The target was the bacterial ATP-dependent Clp protease adapter protein ClpS: MVRPIQTSSLSPLAVATPRQSPTPVQDRQTIRQPYPHYKVIVLNDDFNTFEHVAKCLMKYIPNMTSDRAWELTYQVDREGQAIVWVGPQEQAELYHLQLGQAGLTMAPLELA

The starting design was an 85-residue minibinder: QETAAERAARRRRKLRQMRSELRRQVAIHEAALAALPDEAAAGNEYYGPSGDGNPESMNAGELRHMLYRYNRMITEIDEQLARLQ

Here is the predicted structure of the unmutated complex.
């Protein structure tokens, strides 16, 4: 009595689209990945020196140049926060943990 | 329950501390540039990644670039301090 209509082809594509979250206007094909990406975000605080923040970024964030580290550190002071890395969840969790353990003030991880 | 005057005073202290840190970086990078042999100091090569951010490992072009960036930030901090009086 059960119908072969249970072909799973109807369920996978109808609901899993990125339409559920506000996706960037950018070309999704160029950023489409098998895993969701996360933003690692540093927040302003009054405890850390400028130098400590910049050095932590250079130490833990891959491909972090001195120029970019100091600019991001200045941005944290001016704007209250800065995105210091974007990428797959496992690496984002690692960098978030490492920066937090070094004493930086971190936002919760945020989907990109 | 910090007053507006207390917030401004705390902000001025933080800005002065940031400026002091940046001035220290300027002095370190100027010393590294001055320590380069004449031939190396004349170079303008700028390698992409900074590596470890250690001024002792930077070439002359990298040192001059960092000095420009630090001095620009100091200027912006001085403008912020001027607005706080």
């Amino acid at each position: 009595m059960v119908r072969p209509i249970q072909t799973s082809s109807l369920s996978p594509l109808a609901v899993a689209t990125p339409r559920q979250s506000p996706t960037p206007v950018q070309d999704r094909q160029t950023i489409r990945q098998p895993y969701p990406h996360y933003k690692v975000i540093v927040l302003n605080d009054d405890f850390n020196t400028f130098e400590h923040v910049a050095k932590c970024l250079m130490k833990y964030i891959p491909n972090m140049t001195s120029d970019r580290a100091w600019e991001l550190t200045y941005q944290v002071d001016r704007e209250g926060q800065a995105i210091v890395w974007v990428g797959p969840q496992e690496q984002a969790e690692l960098y978030h943990l490492q920066l937090g353990q070094a004493g930086l003030t971190m936002a919760p991880l945020e989907l990109a | 329950q910090e007053t507006a005057a207390e917030r401004a005073a705390r902000r001025r202290r933080k800005l002065r501390q940031m400026r002091s840190e940046l001035r220290r970086q300027v002095a370190i990078h100027e010393a590294a540039l001055a320590a380069l042999p004449d031939e190396a100091a004349a170079g303008n090569e700028y390698y992409g990644p900074s590596g470890d951010g250690n001024p002792e490992s930077m070439n002359a072009g990298e040192l001059r670039h960092m000095l420009y960036r630090y001095n620009r930030m100091i200027t912006e901090i001085d403008e912020q301090l001027a607005r706080l009086q």

The site on ClpS combined three aromatic residues, F50, W70 and Y74, with the acidic D46, E51, D67, E71 and D77. The binder's first helix ran from the target loop at N44 to D46 past F50 to W70, while its third helix lay along the target helix bearing S66 to Y74. All structures and binding outcomes described here were computed, not measured. Each round made one edit to the baseline, the best binder up to that point.

## Round 1: R24W

Changing R to W at position 24, in the first helix, left the ranking about the same. The arginine had formed a salt bridge with target E51, whereas tryptophan found no lasting partner. That bridge appeared dispensable, but the starting design remained the baseline.

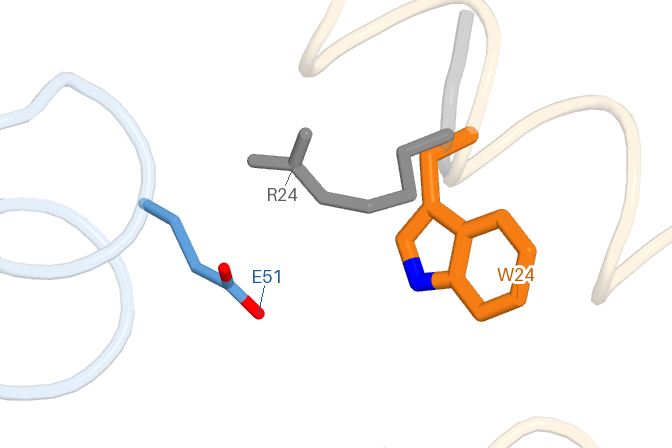
Binder edit R24W near target E51, with the old side chain in gray, the new one in orange and the target in blue. These views use one predicted model apiece and draw its polar contacts as dashes; some don't hold up in repeat predictions, and the text doesn't count them.

## Round 2: Y70F

With Y to F at position 70, in the third helix, the design ranked far better and became the baseline. Tyrosine had both rested against target W70 and hydrogen-bonded to it; phenylalanine kept only the packing. Binder L22 also gained contact with target F50, and binder P49 with target D67. A hydroxyl is costly to strip of water, and this one's hydrogen bond may not have repaid that cost.

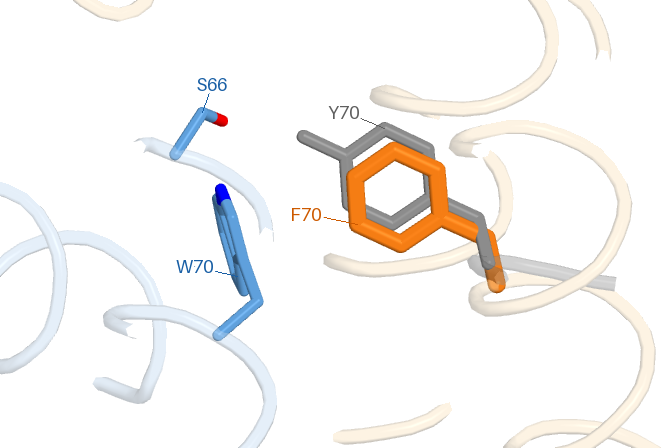
Binder edit Y70F with target S66 and W70.

## Round 3: K14S

The edit of K to S at position 14, in the first helix, ranked far worse. Lysine had formed salt bridges with target D46 and D77 and hydrogen bonds with N44 and the backbone of D45. Serine managed only a hydrogen bond to D77, and the L22 and P49 contacts gained in round 2 disappeared. A short, neutral side chain probably could not tie the target's loop and helix together, and new contacts elsewhere did not compensate.

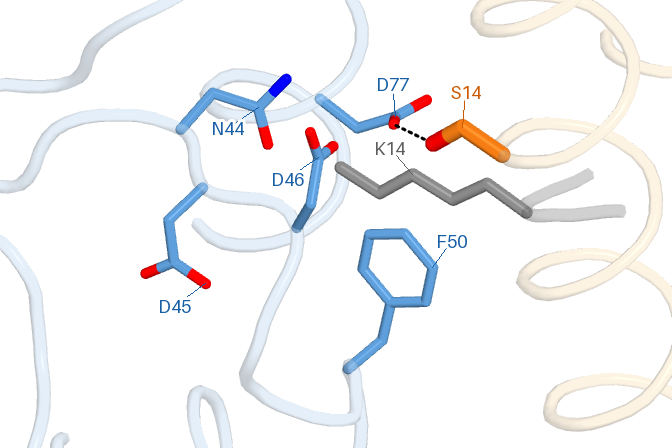
Binder edit K14S with target N44, D45, D46, F50 and D77.

## Round 4: K14N

Changing K to N at position 14 also ranked far worse. Asparagine only grazed target F50 and D77, the lysine's network was gone, and the binder shifted on the target. Hydrogen-bonding ability alone seemed no substitute for reach and positive charge.

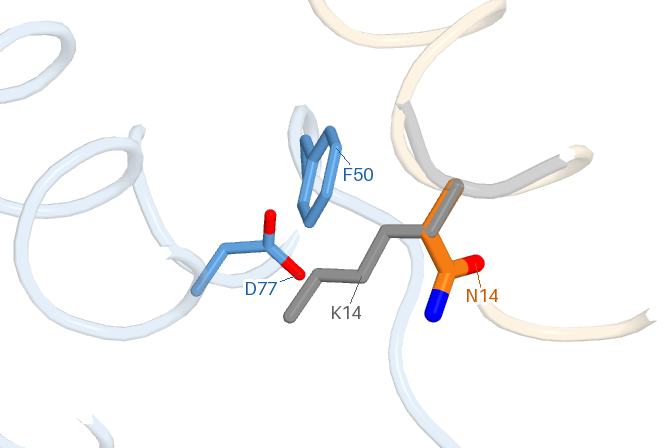
Binder edit K14N with target F50 and D77, the old binder overlaid on the new pose.

## Round 5: M66L

After M to L at position 66, in the third helix, the design ranked far worse. Both side chains lay against target S66 and D67. Binder P49 lost contact with target D67, while binder Q80 gained a hydrogen bond to target Y74. These small differences did not explain so large a drop, though unbranched methionine may have fitted the surface more closely.

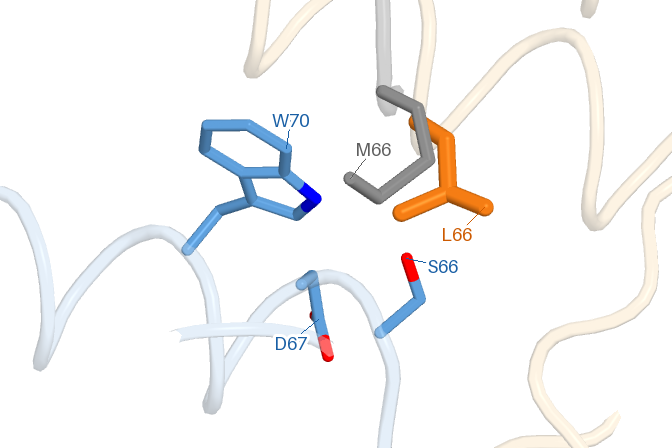
Binder edit M66L with target S66, D67 and W70.

## Round 6: D52N

The edit of D to N at position 52, in a binder loop, made no real difference to the ranking. Aspartate had only brushed target M58, and asparagine made no consistent contact. The charge probably mattered little at this margin of the interface, and the edit was not kept.

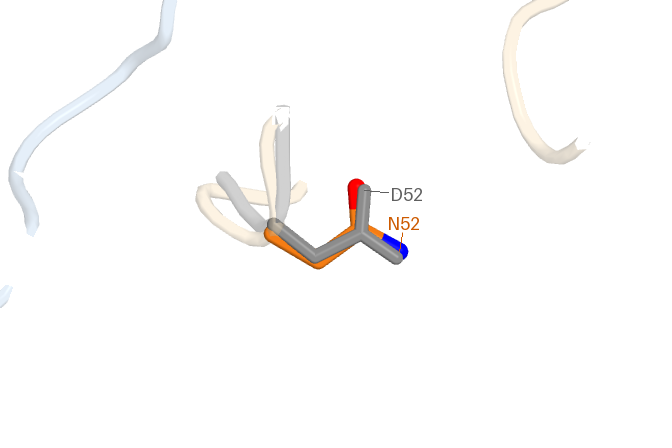
Binder edit D52N, with no target residue near enough to show.

## Round 7: E21L

Changing E to L at position 21, in the first helix, ranked far worse. Glutamate had lain against target T49 and F50 and hydrogen-bonded to the backbone of F50 and E51. Leucine touched target F50, E51 and W70 but could not form those bonds. The binder shifted, and its L22 lost hold of target F50 and W70, suggesting that the backbone bonds had helped to position the helix.

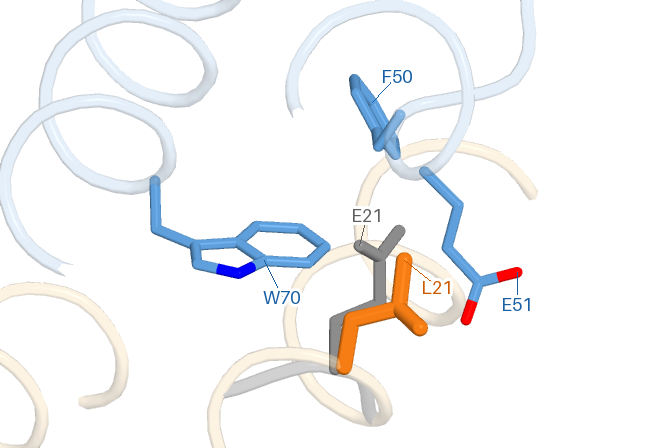
Binder edit E21L with target F50, E51 and W70, the old binder overlaid on the new pose.

## Round 8: R69F

With R to F at position 69, in the third helix, the design ranked about level with the baseline, which stood. Arginine's salt bridges to target D67 and E71 gave way to ring packing against D67, W70 and E71. The added packing may have offset the lost charge pairing.

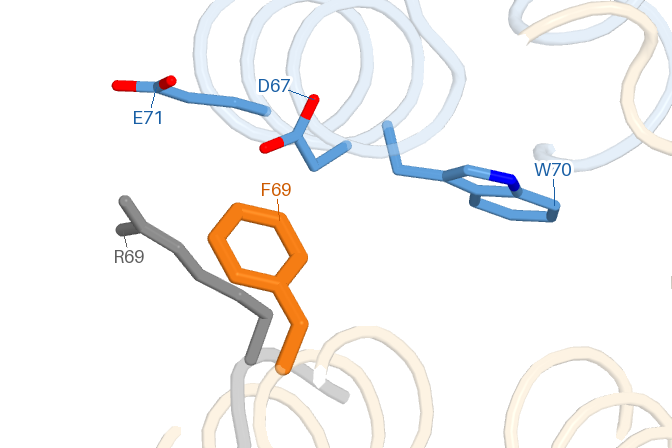
Binder edit R69F with target D67, W70 and E71.

## Round 9: E76W

The edit of E to W at position 76, in the third helix, left the ranking essentially unchanged and was not kept. Glutamate had packed against target Y74 and hydrogen-bonded to it. The binder now took a different pose, with tryptophan against target L43, A107, P108 and E110 and hydrogen-bonded to Q81. The similar ranking therefore said little about how tryptophan would suit the original site.

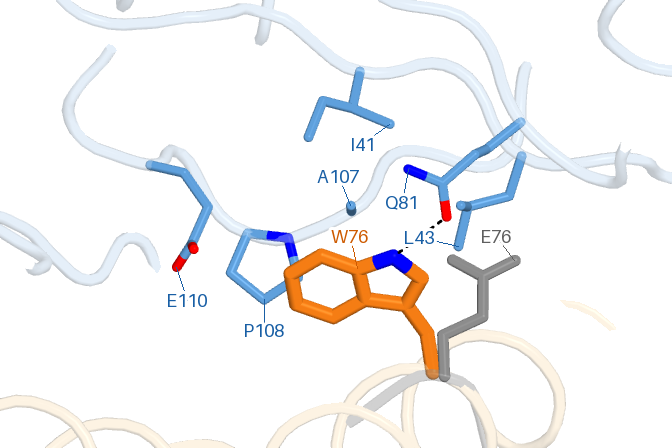
Binder edit E76W with target L43, Q81, A107, P108 and E110, the old binder overlaid on the new pose.

## Round 10: K14I

Changing K to I at position 14 ranked far worse. Isoleucine scarcely reached target D46 and D77 and could replace none of lysine's polar bonds. Small, polar and hydrophobic replacements had now all fared badly, pointing to a need for a long, positively charged side chain.

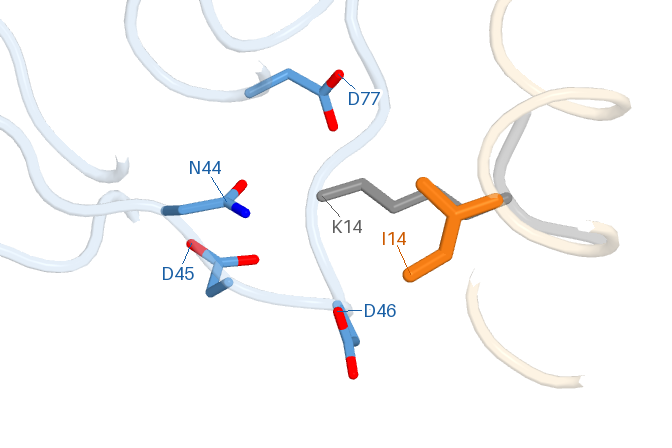
Binder edit K14I with target N44, D45, D46 and D77.

## Round 11: Q25I

After Q to I at position 25, in the first helix, the design ranked worse. Glutamine had rested on target W70; isoleucine touched both W70 and D67, but with the binder in a different pose. Branching close to the backbone may have suited the original arrangement poorly, although the contacts left the cause unclear.

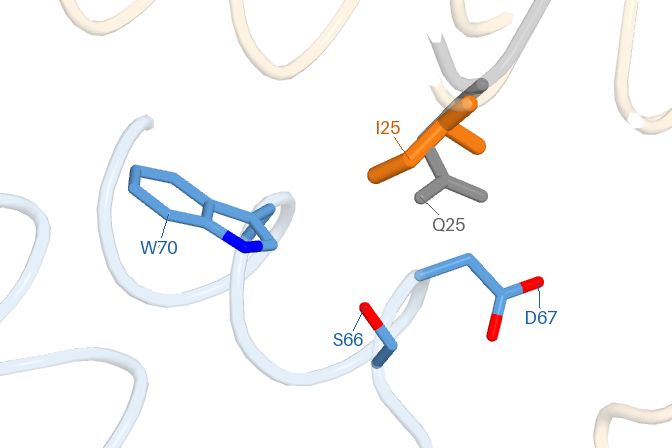
Binder edit Q25I with target S66, D67 and W70, the old binder overlaid on the new pose.

## Round 12: R69K

The edit of R to K at position 69 ranked about the same, and the baseline kept its arginine. Lysine preserved the salt bridges to target D67 and E71, so the two positive side chains appeared interchangeable here.

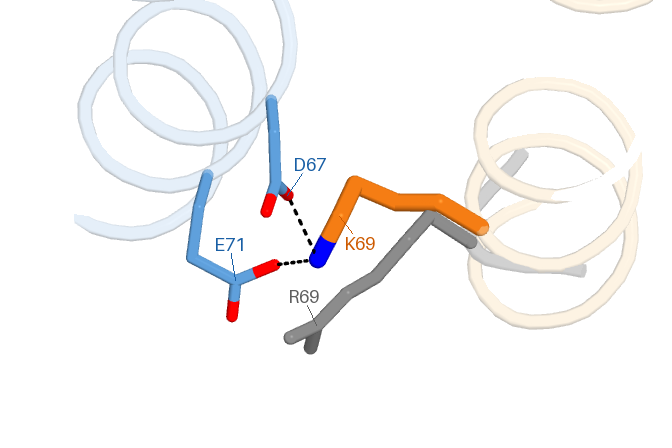
Binder edit R69K with target D67 and E71.

## Round 13: R69L

With R to L at position 69, the design ranked better, and L69 joined F70 in the baseline. Leucine gave up the salt bridges and simply packed against target D67 and E71. In the binder's loop, Y46 gained a hydrogen bond to target D67, while P49 lost contact with that residue.

Since lysine and phenylalanine had each only matched arginine, neither charge nor hydrophobicity alone accounted for the gain. The more compact leucine may have covered the nonpolar parts of the two acids while leaving room for binder Y46.

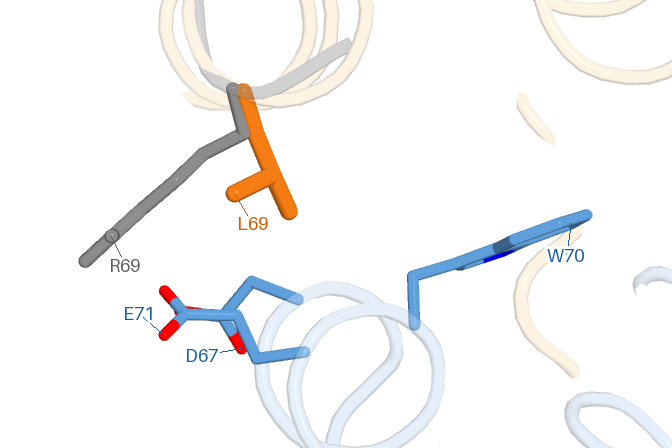
Binder edit R69L with target D67, W70 and E71.

## Round 14: M66Y

Changing M to Y at position 66 ranked far worse than the new baseline. Tyrosine retained the packing against target S66 and D67 and even added hydrogen bonds to their backbone, so the contacts did not explain the loss. Together with the leucine result, this suggested a preference for methionine's slender, flexible shape.

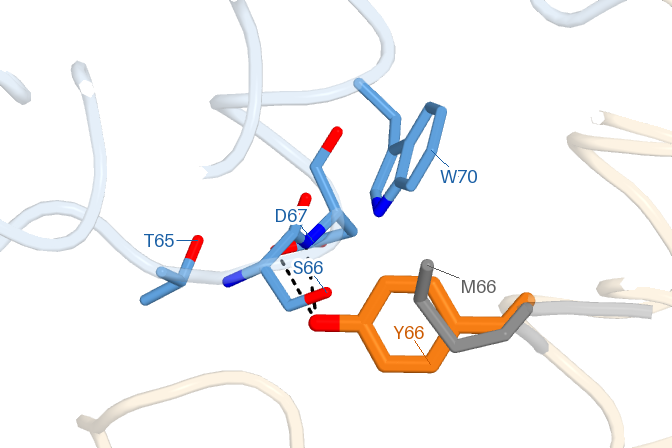
Binder edit M66Y with target T65, S66, D67 and W70.

## Round 15: M73F

The edit of M to F at position 73, in the third helix, hardly moved the ranking and was not kept. Both side chains sat against target W70, E71 and Y74. Binder Q80 gained contact with target R78, but binder M18 parted from target Y74 and binder P49 from target T65. The patch seemed to accept either hydrophobic shape.

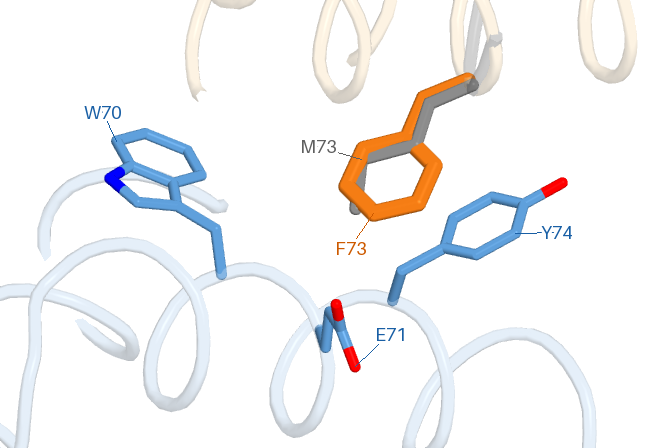
Binder edit M73F with target W70, E71 and Y74.

## Round 16: P49A

After P to A at position 49, in the binder's loop, the design ranked about the same, and proline stayed. It had rested on target T65, whereas alanine only skimmed T65, S66 and D67. That packing apparently contributed little.

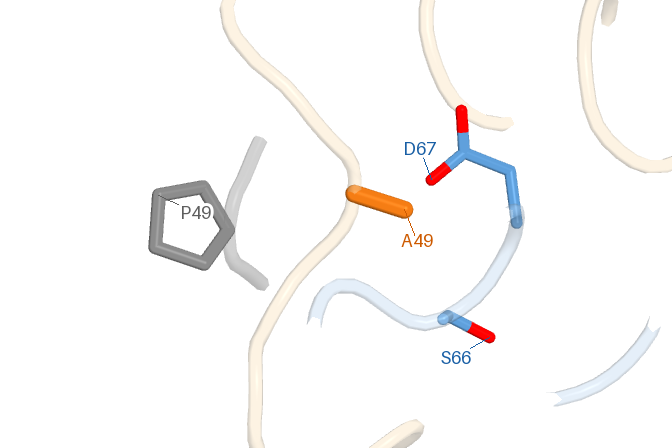
Binder edit P49A with target S66 and D67, the old binder overlaid on the new pose.

## The final design

The best design came from round 13 and carried Y to F at position 70 and R to L at position 69. It ranked far better than the start, and its interface was predicted with confidence.

Its sequence was: QETAAERAARRRRKLRQMRSELRRQVAIHEAALAALPDEAAAGNEYYGPSGDGNPESMNAGELRHMLYLFNRMITEIDEQLARLQ

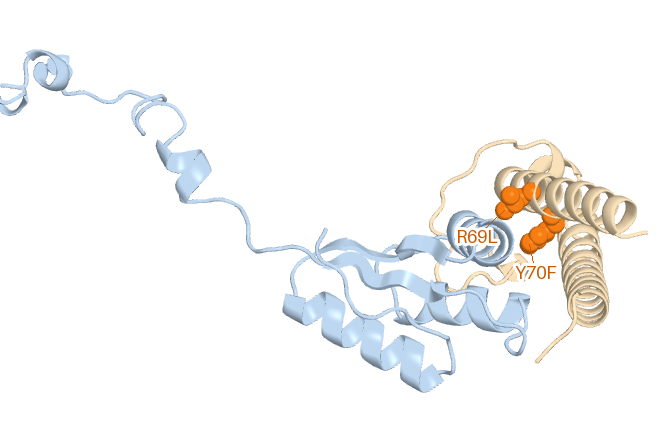
The final complex, with ClpS in pale blue, the binder in pale orange and the edited side chains L69 and F70 as orange spheres.

## What ClpS wanted from a binder

On the binder's first helix, the predictions favored two polar anchors. One was a long, positive lysine at position 14, reaching target N44, D45, D46 and D77. The other was a glutamate at position 21, hydrogen-bonded to the target backbone at F50 and E51. Beside them, binder M18 and L22 covered the target's aromatic residues, though neither was varied.

On the third helix, the predictions favored nonpolar side chains of particular shapes: methionine at 66 against target S66 and D67, leucine at 69 over target D67 and E71, and phenylalanine at 70 against target W70. Position 73 accepted methionine or phenylalanine, and positions 24, 49 and 52, outside this helix, tolerated the edits tried.

The changes to avoid, for predicted binding, were shorter neutral residues at binder position 14, leucine at 21, isoleucine at 25, leucine or tyrosine at 66, and the tyrosine hydroxyl at 70. Acidic as the site was, the predictions did not reward every salt bridge: positive charge appeared essential within the network at position 14, but dispensable at 24 and 69.